The target was an XRE family transcriptional regulator, or possibly one domain of it. Its site comprised helical surfaces and adjoining loops, with polar side chains beside a group of hydrophobic ones.

Target sequence: MKILLKEIMYSKNLTVRQVSILTGVSHSTVSDICNGAMPHMDTLEKLAKGLNVRITDLFESPYK

Starting minibinder, 81 residues: MSRRTRRRIEQLADMVADTGSPELTRMYARVASAAERGDRRRARRLARRLARRGAELGHANLFGIFLARFDELLEEMEAEQ

All structures were computed, and every binding outcome was a prediction drawn from a modelled interface, not a measurement.

In the starting binder, Met15 and Asp18 of helix 1 met the target between Thr15 and Leu22. A loop and helix 4 engaged target Lys12, Asn13, Leu14, Gln18, Leu22 and Leu51. Each trial modified the baseline, meaning the best design up to that point.

The first trial swapped binder Arg69 to Ala, and predicted recognition of the target improved greatly. The helix 4 arginine had hydrogen-bonded to the backbone of target Leu22, whereas alanine made no lasting contact. Accommodating a long, charged side chain there may have cost more than the bond returned. Ala69 entered the baseline.

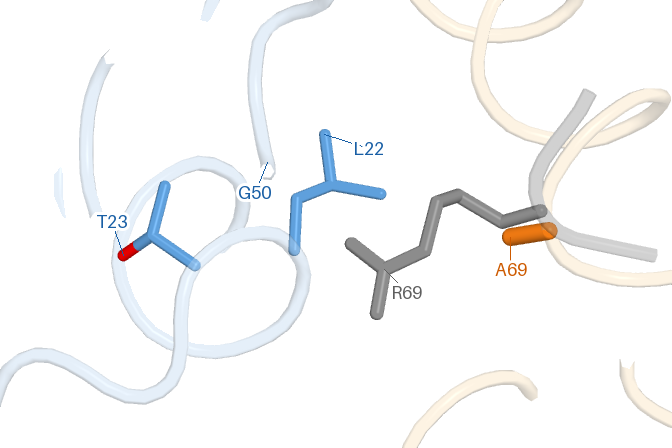
Arg69 to Ala near target Leu22, Thr23 and Gly50, with the old side chain gray, the new one orange and target residues blue. Only one of the repeated predictions is pictured each time, with dashes for its possible hydrogen bonds; the description keeps to bonds found in a majority of the models.

With Gly58 to Tyr and Leu62 to His, the binder was predicted to rank far below the baseline. The loop glycine's backbone had bonded to target Asn13, and the helix 4 leucine had rested against target Leu14 and Gln18. The variant could not be placed reliably, perhaps because of a crowded loop, lost hydrophobic packing or both.

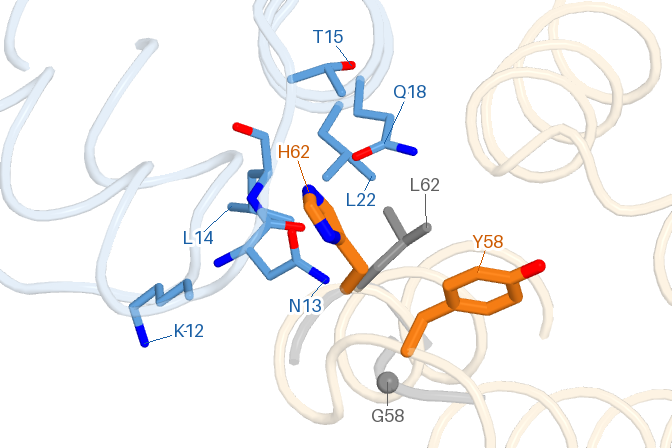
Gly58 to Tyr and Leu62 to His, overlaid on the earlier pose near target Asn13, Leu14 and Gln18.

Modelling placed Asp18 to Arg, together with Gly58 to His, far below the baseline. The aspartate had formed a hydrogen bond with target Thr15 and a salt bridge with target Arg17. No dependable binding arrangement emerged. Charge repulsion was a plausible cause, but could not be separated from loss of the loop glycine.

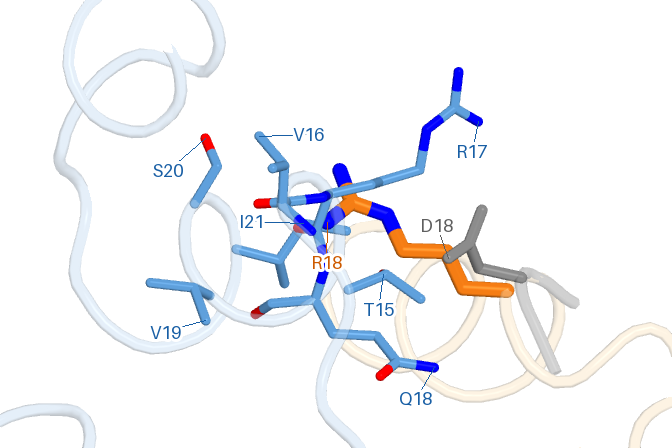
Asp18 to Arg, overlaid on the earlier pose near target Thr15, Arg17 and Gln18.

A binder carrying Arg8 to Ala and Met15 to Ile, both in helix 1, was predicted to underperform the baseline severely. Arginine had bonded to the backbone of target Ile21, and methionine had lain across target Gln18, Ile21 and Leu22. The new complex was uncertain, and neither swap could be blamed individually.

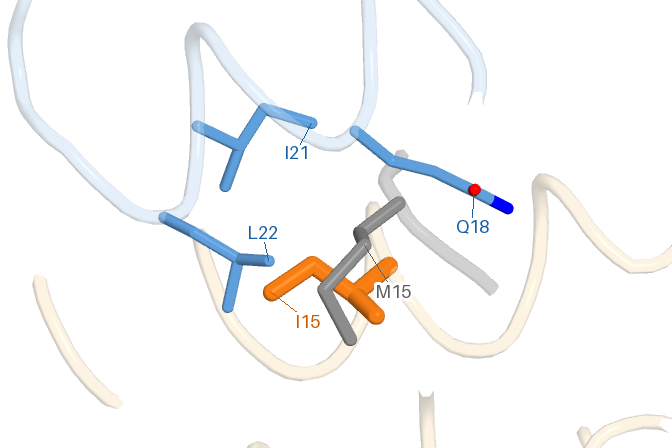
Met15 to Ile beside target Gln18, Ile21 and Leu22.

When Ile65 was swapped to Arg, predicted recognition deteriorated sharply. This helix 4 isoleucine had nestled against target Leu22 and Leu51, and the variant found no convincing position. A charged group probably suited the two leucines poorly.

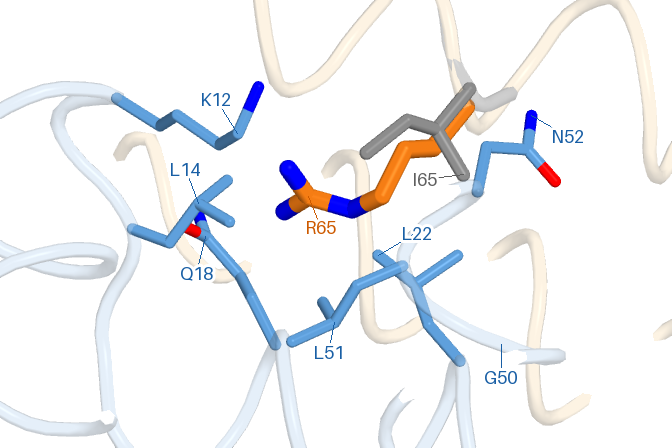
Ile65 to Arg, overlaid on the earlier pose near target Lys12, Leu22 and Leu51.

With Glu36 to Arg and Ala68 to Val, the design ranked above the baseline in predicted binding. Position 36, in helix 2, had no persistent target contact with either residue, and position 68, in helix 4, only grazed target Asn52 before and after. The contacts did not explain the gain. Both swaps were carried forward.

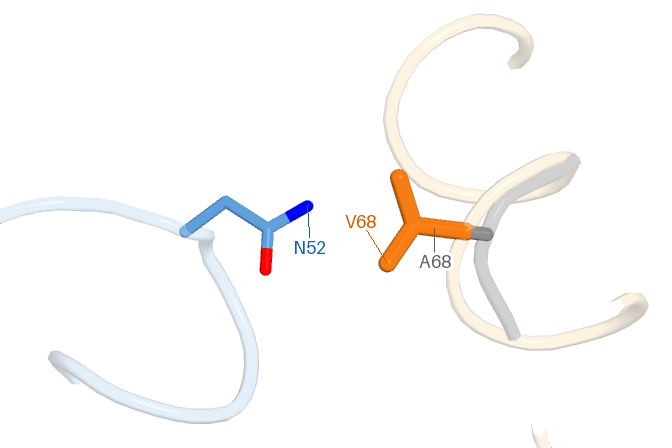
Ala68 to Val beside target Asn52.

Computed against the target, Ile65 to Tyr came out above the baseline. Tyrosine preserved the packing with target Leu22 and Leu51, lay against target Lys12, and hydrogen-bonded to that lysine and the Leu51 backbone. Its hydrophobic ring and polar tip apparently matched this mixed surface. Elsewhere, binder Met15 gained a backbone hydrogen bond to target Gln18, and the salt bridge to target Arg17 passed from binder Asp14 to Asp18. Tyr65 was retained.

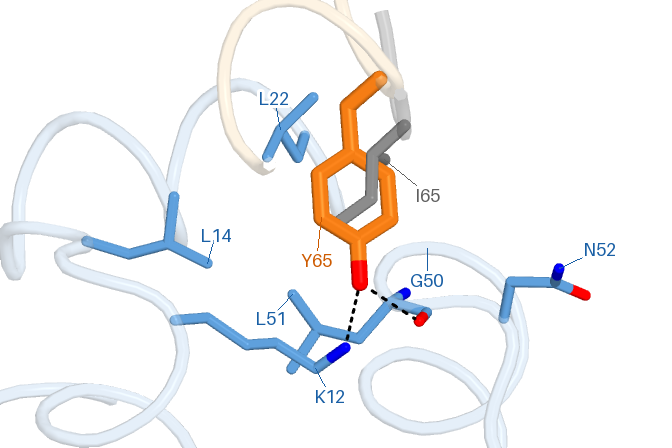
Ile65 to Tyr among target Lys12, Leu22 and Leu51.

Assessment of Asp18 to Tyr predicted a binder far weaker than the baseline. Aspartate had fitted against target Thr15, Arg17 and Gln18, supplying a hydrogen bond and a salt bridge. The tyrosine variant had no reliable placement, consistent with a need for a small, acidic residue here.

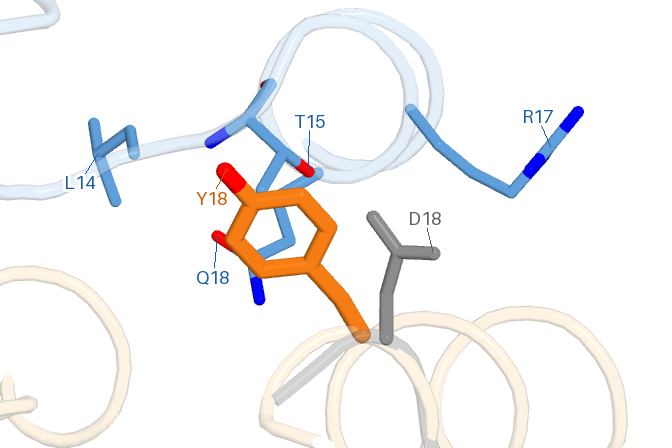
Asp18 to Tyr, overlaid on the earlier pose near target Thr15, Arg17 and Gln18.

After the helix 4 swap of Asn61 to Tyr, predicted recognition fell steeply. Asparagine had touched only target Lys12, while tyrosine also reached target Leu14, Leu22, Leu51 and Asn52 and bonded to the target backbone from Gly50 to Asn52. Binder Gln11 and His59 gained contacts too. However, binder Arg8 lost its bond to target Ile21, and binder Met15 its packing against target Gln18 and Leu22. The ring may have made local gains at the expense of these helix 1 contacts.

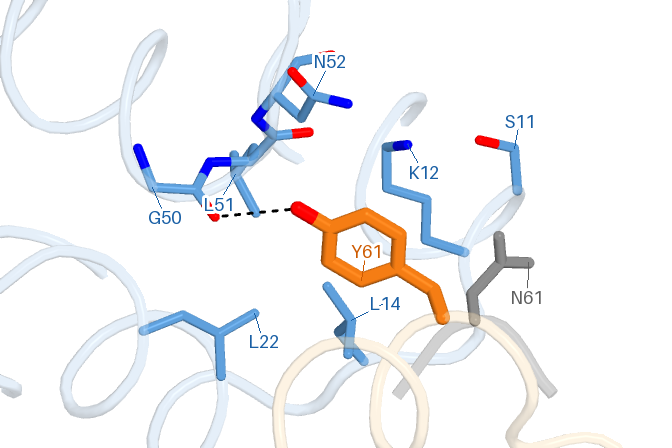
Asn61 to Tyr near target Lys12, Gly50, Leu51 and Asn52.

With Met15 to Ile and Gly54 to Ser, expected binding lay far below the baseline. Methionine had spanned target Gln18, Ile21 and Leu22, while the helix 3 glycine had no regular target contact. The complex was left unresolved. A second poor result with isoleucine cast suspicion on its branched shape, though neither trial isolated it.

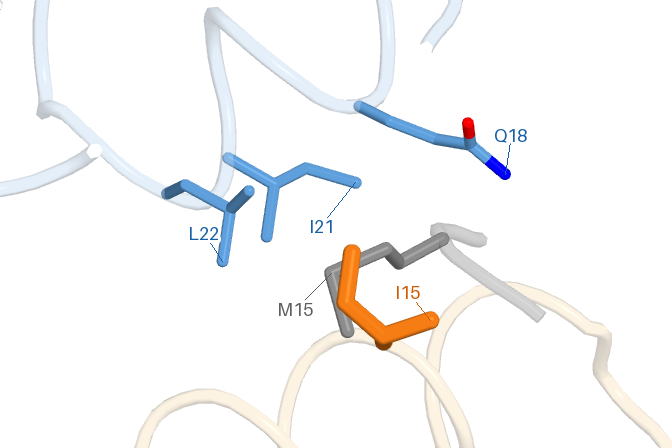
Met15 to Ile facing target Gln18, Ile21 and Leu22.

The calculations put His59 to Lys plus Asn61 to Gly far beneath the baseline. The loop histidine had brushed target Asn13, and the asparagine had leaned on target Lys12. No trustworthy pose resulted. Glycine might have loosened helix 4, but either swap could have been responsible.

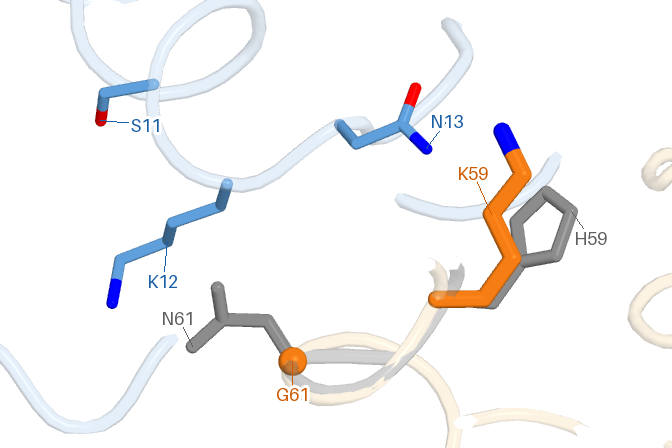
His59 to Lys and Asn61 to Gly, overlaid on the earlier pose near target Ser11, Lys12 and Asn13.

The Tyr65 to Gln variant greatly underperformed the baseline in predicted binding. Tyrosine had combined packing and hydrogen bonding around target Lys12, Leu22 and Leu51, and without it the binder's position became uncertain. Glutamine could offer hydrogen bonds, but probably too little hydrophobic surface.

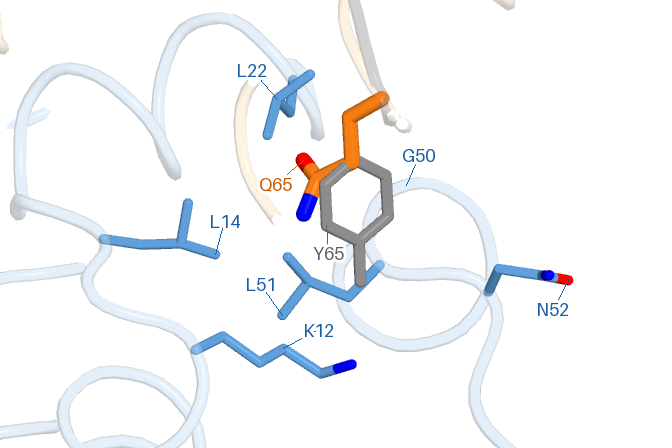
Tyr65 to Gln, overlaid on the earlier pose near target Lys12, Leu22 and Leu51.

Swapping Met15 to Leu made predicted recognition much worse. Leucine still contacted target Gln18, Ile21 and Leu22, but the backbone hydrogen bond to Gln18 disappeared. A new salt bridge from binder Asp14 to target Arg17 and a hydrogen bond from binder Asp18 to target Gln18 did not compensate. Flexible, unbranched methionine may have fitted this surface more closely.

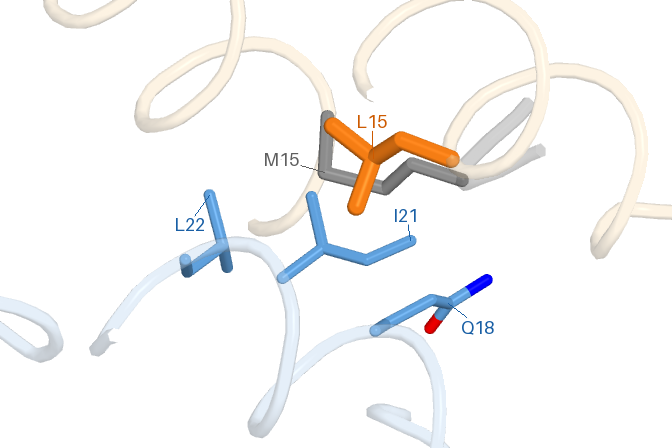
Met15 to Leu beside target Gln18, Ile21 and Leu22.

With Arg8 to Gly, the design ranked far below the baseline as a predicted binder. The bond to the backbone of target Ile21 was lost, glycine made no sustained contact, and the binder sat differently. Arginine's reach may have helped orient helix 1, which glycine could also have destabilized.

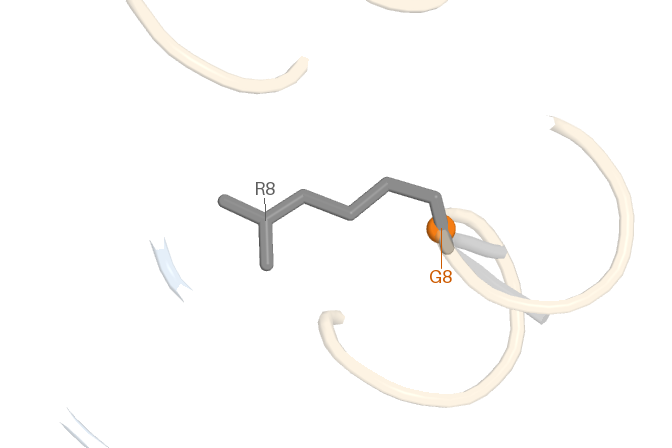
Arg8 to Gly, with the old binder overlaid on the new pose.

Modelling of His59 to Ser left it far below the baseline. Histidine had only skimmed target Asn13, yet the variant lacked a well-defined pose. So slight a contact did not account for the loss.

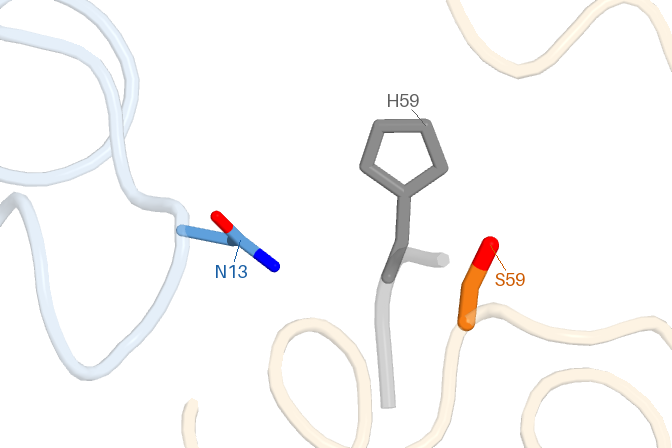
His59 to Ser beside target Asn13.

His59 to Tyr was assessed next and was predicted to trail the baseline by a wide margin. An aromatic replacement near target Asn13 gave no more secure a placement than serine had. Histidine may have supported the loop's shape, although the contacts did not establish this.

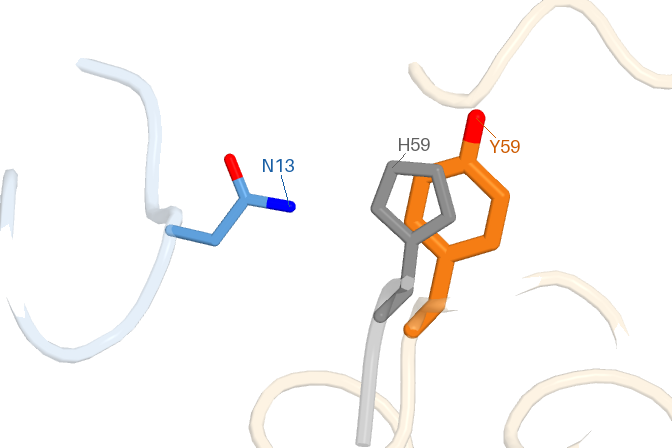
His59 to Tyr beside target Asn13.

When Asp14 to Glu was combined with Tyr65 to Val, predicted recognition dropped heavily. The helix 1 aspartate had made only glancing contact with target Ile21, and the new interface could not be defined. Valine was possibly too short to span target Leu22 and Leu51, but its effect was not isolated.

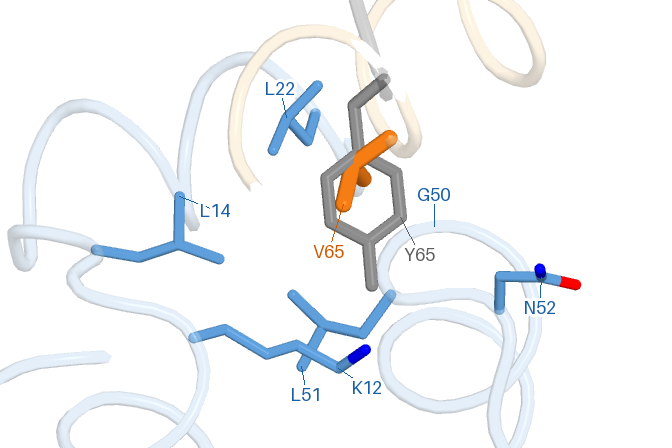
Tyr65 to Val near target Lys12, Leu22 and Leu51.

With Thr19 to Met, the binder was expected to rank far below the baseline. The helix 1 threonine had scarcely met target Gln18, and the variant yielded no credible pose. The contacts left this result unexplained.

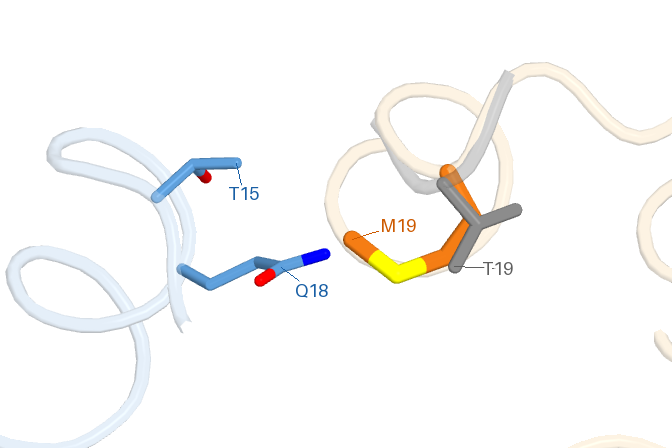
Thr19 to Met, overlaid on the earlier pose near target Thr15 and Gln18.

The best design overall came from the seventh trial and carried Glu36 to Arg, Ile65 to Tyr, Ala68 to Val and Arg69 to Ala. Its interface was confidently modelled, and its predicted binding ranked far above that of the start.

Final sequence: MSRRTRRRIEQLADMVADTGSPELTRMYARVASAARRGDRRRARRLARRLARRGAELGHANLFGYFLVAFDELLEEMEAEQ

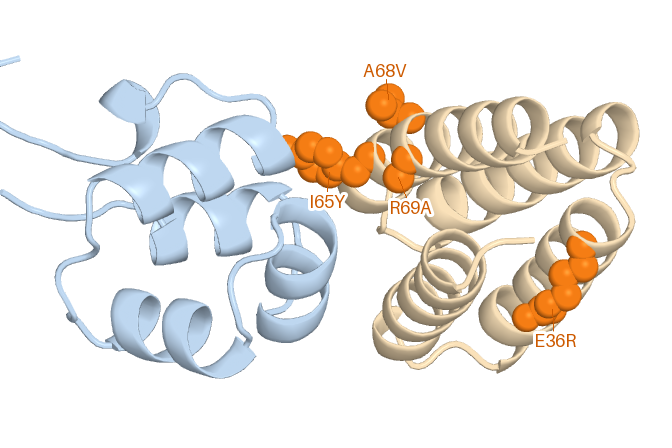
The final complex, with the target pale blue, the binder pale orange and side chains that differ from the start as orange spheres.

On binder helix 1, the predictions favored a long hydrogen-bond donor, Arg8, for the backbone of target Ile21, an unbranched hydrophobic Met15 across target Gln18, Ile21 and Leu22, and a small, acidic Asp18 beside target Thr15 and Arg17. On helix 4, they favored a compact Asn61 against target Lys12, a hydrophobic Leu62 against target Leu14, and alanine over arginine at position 69. Position 65 appeared to need substantial hydrophobic surface for target Leu22 and Leu51, best supplied by tyrosine with its added hydrogen bonds. The loop facing target Asn13 fared best with Gly58 and His59, although Gly58, like Leu62, was changed only in paired swaps.

The predictions argued against branching at binder position 15, bulky non-acidic residues at 18, and charged, wholly polar or possibly short ones at 65. They also discouraged adding contacts at 61 at the cost of those on helix 1, or treating lightly contacting residues such as Thr19 and His59 as free to change.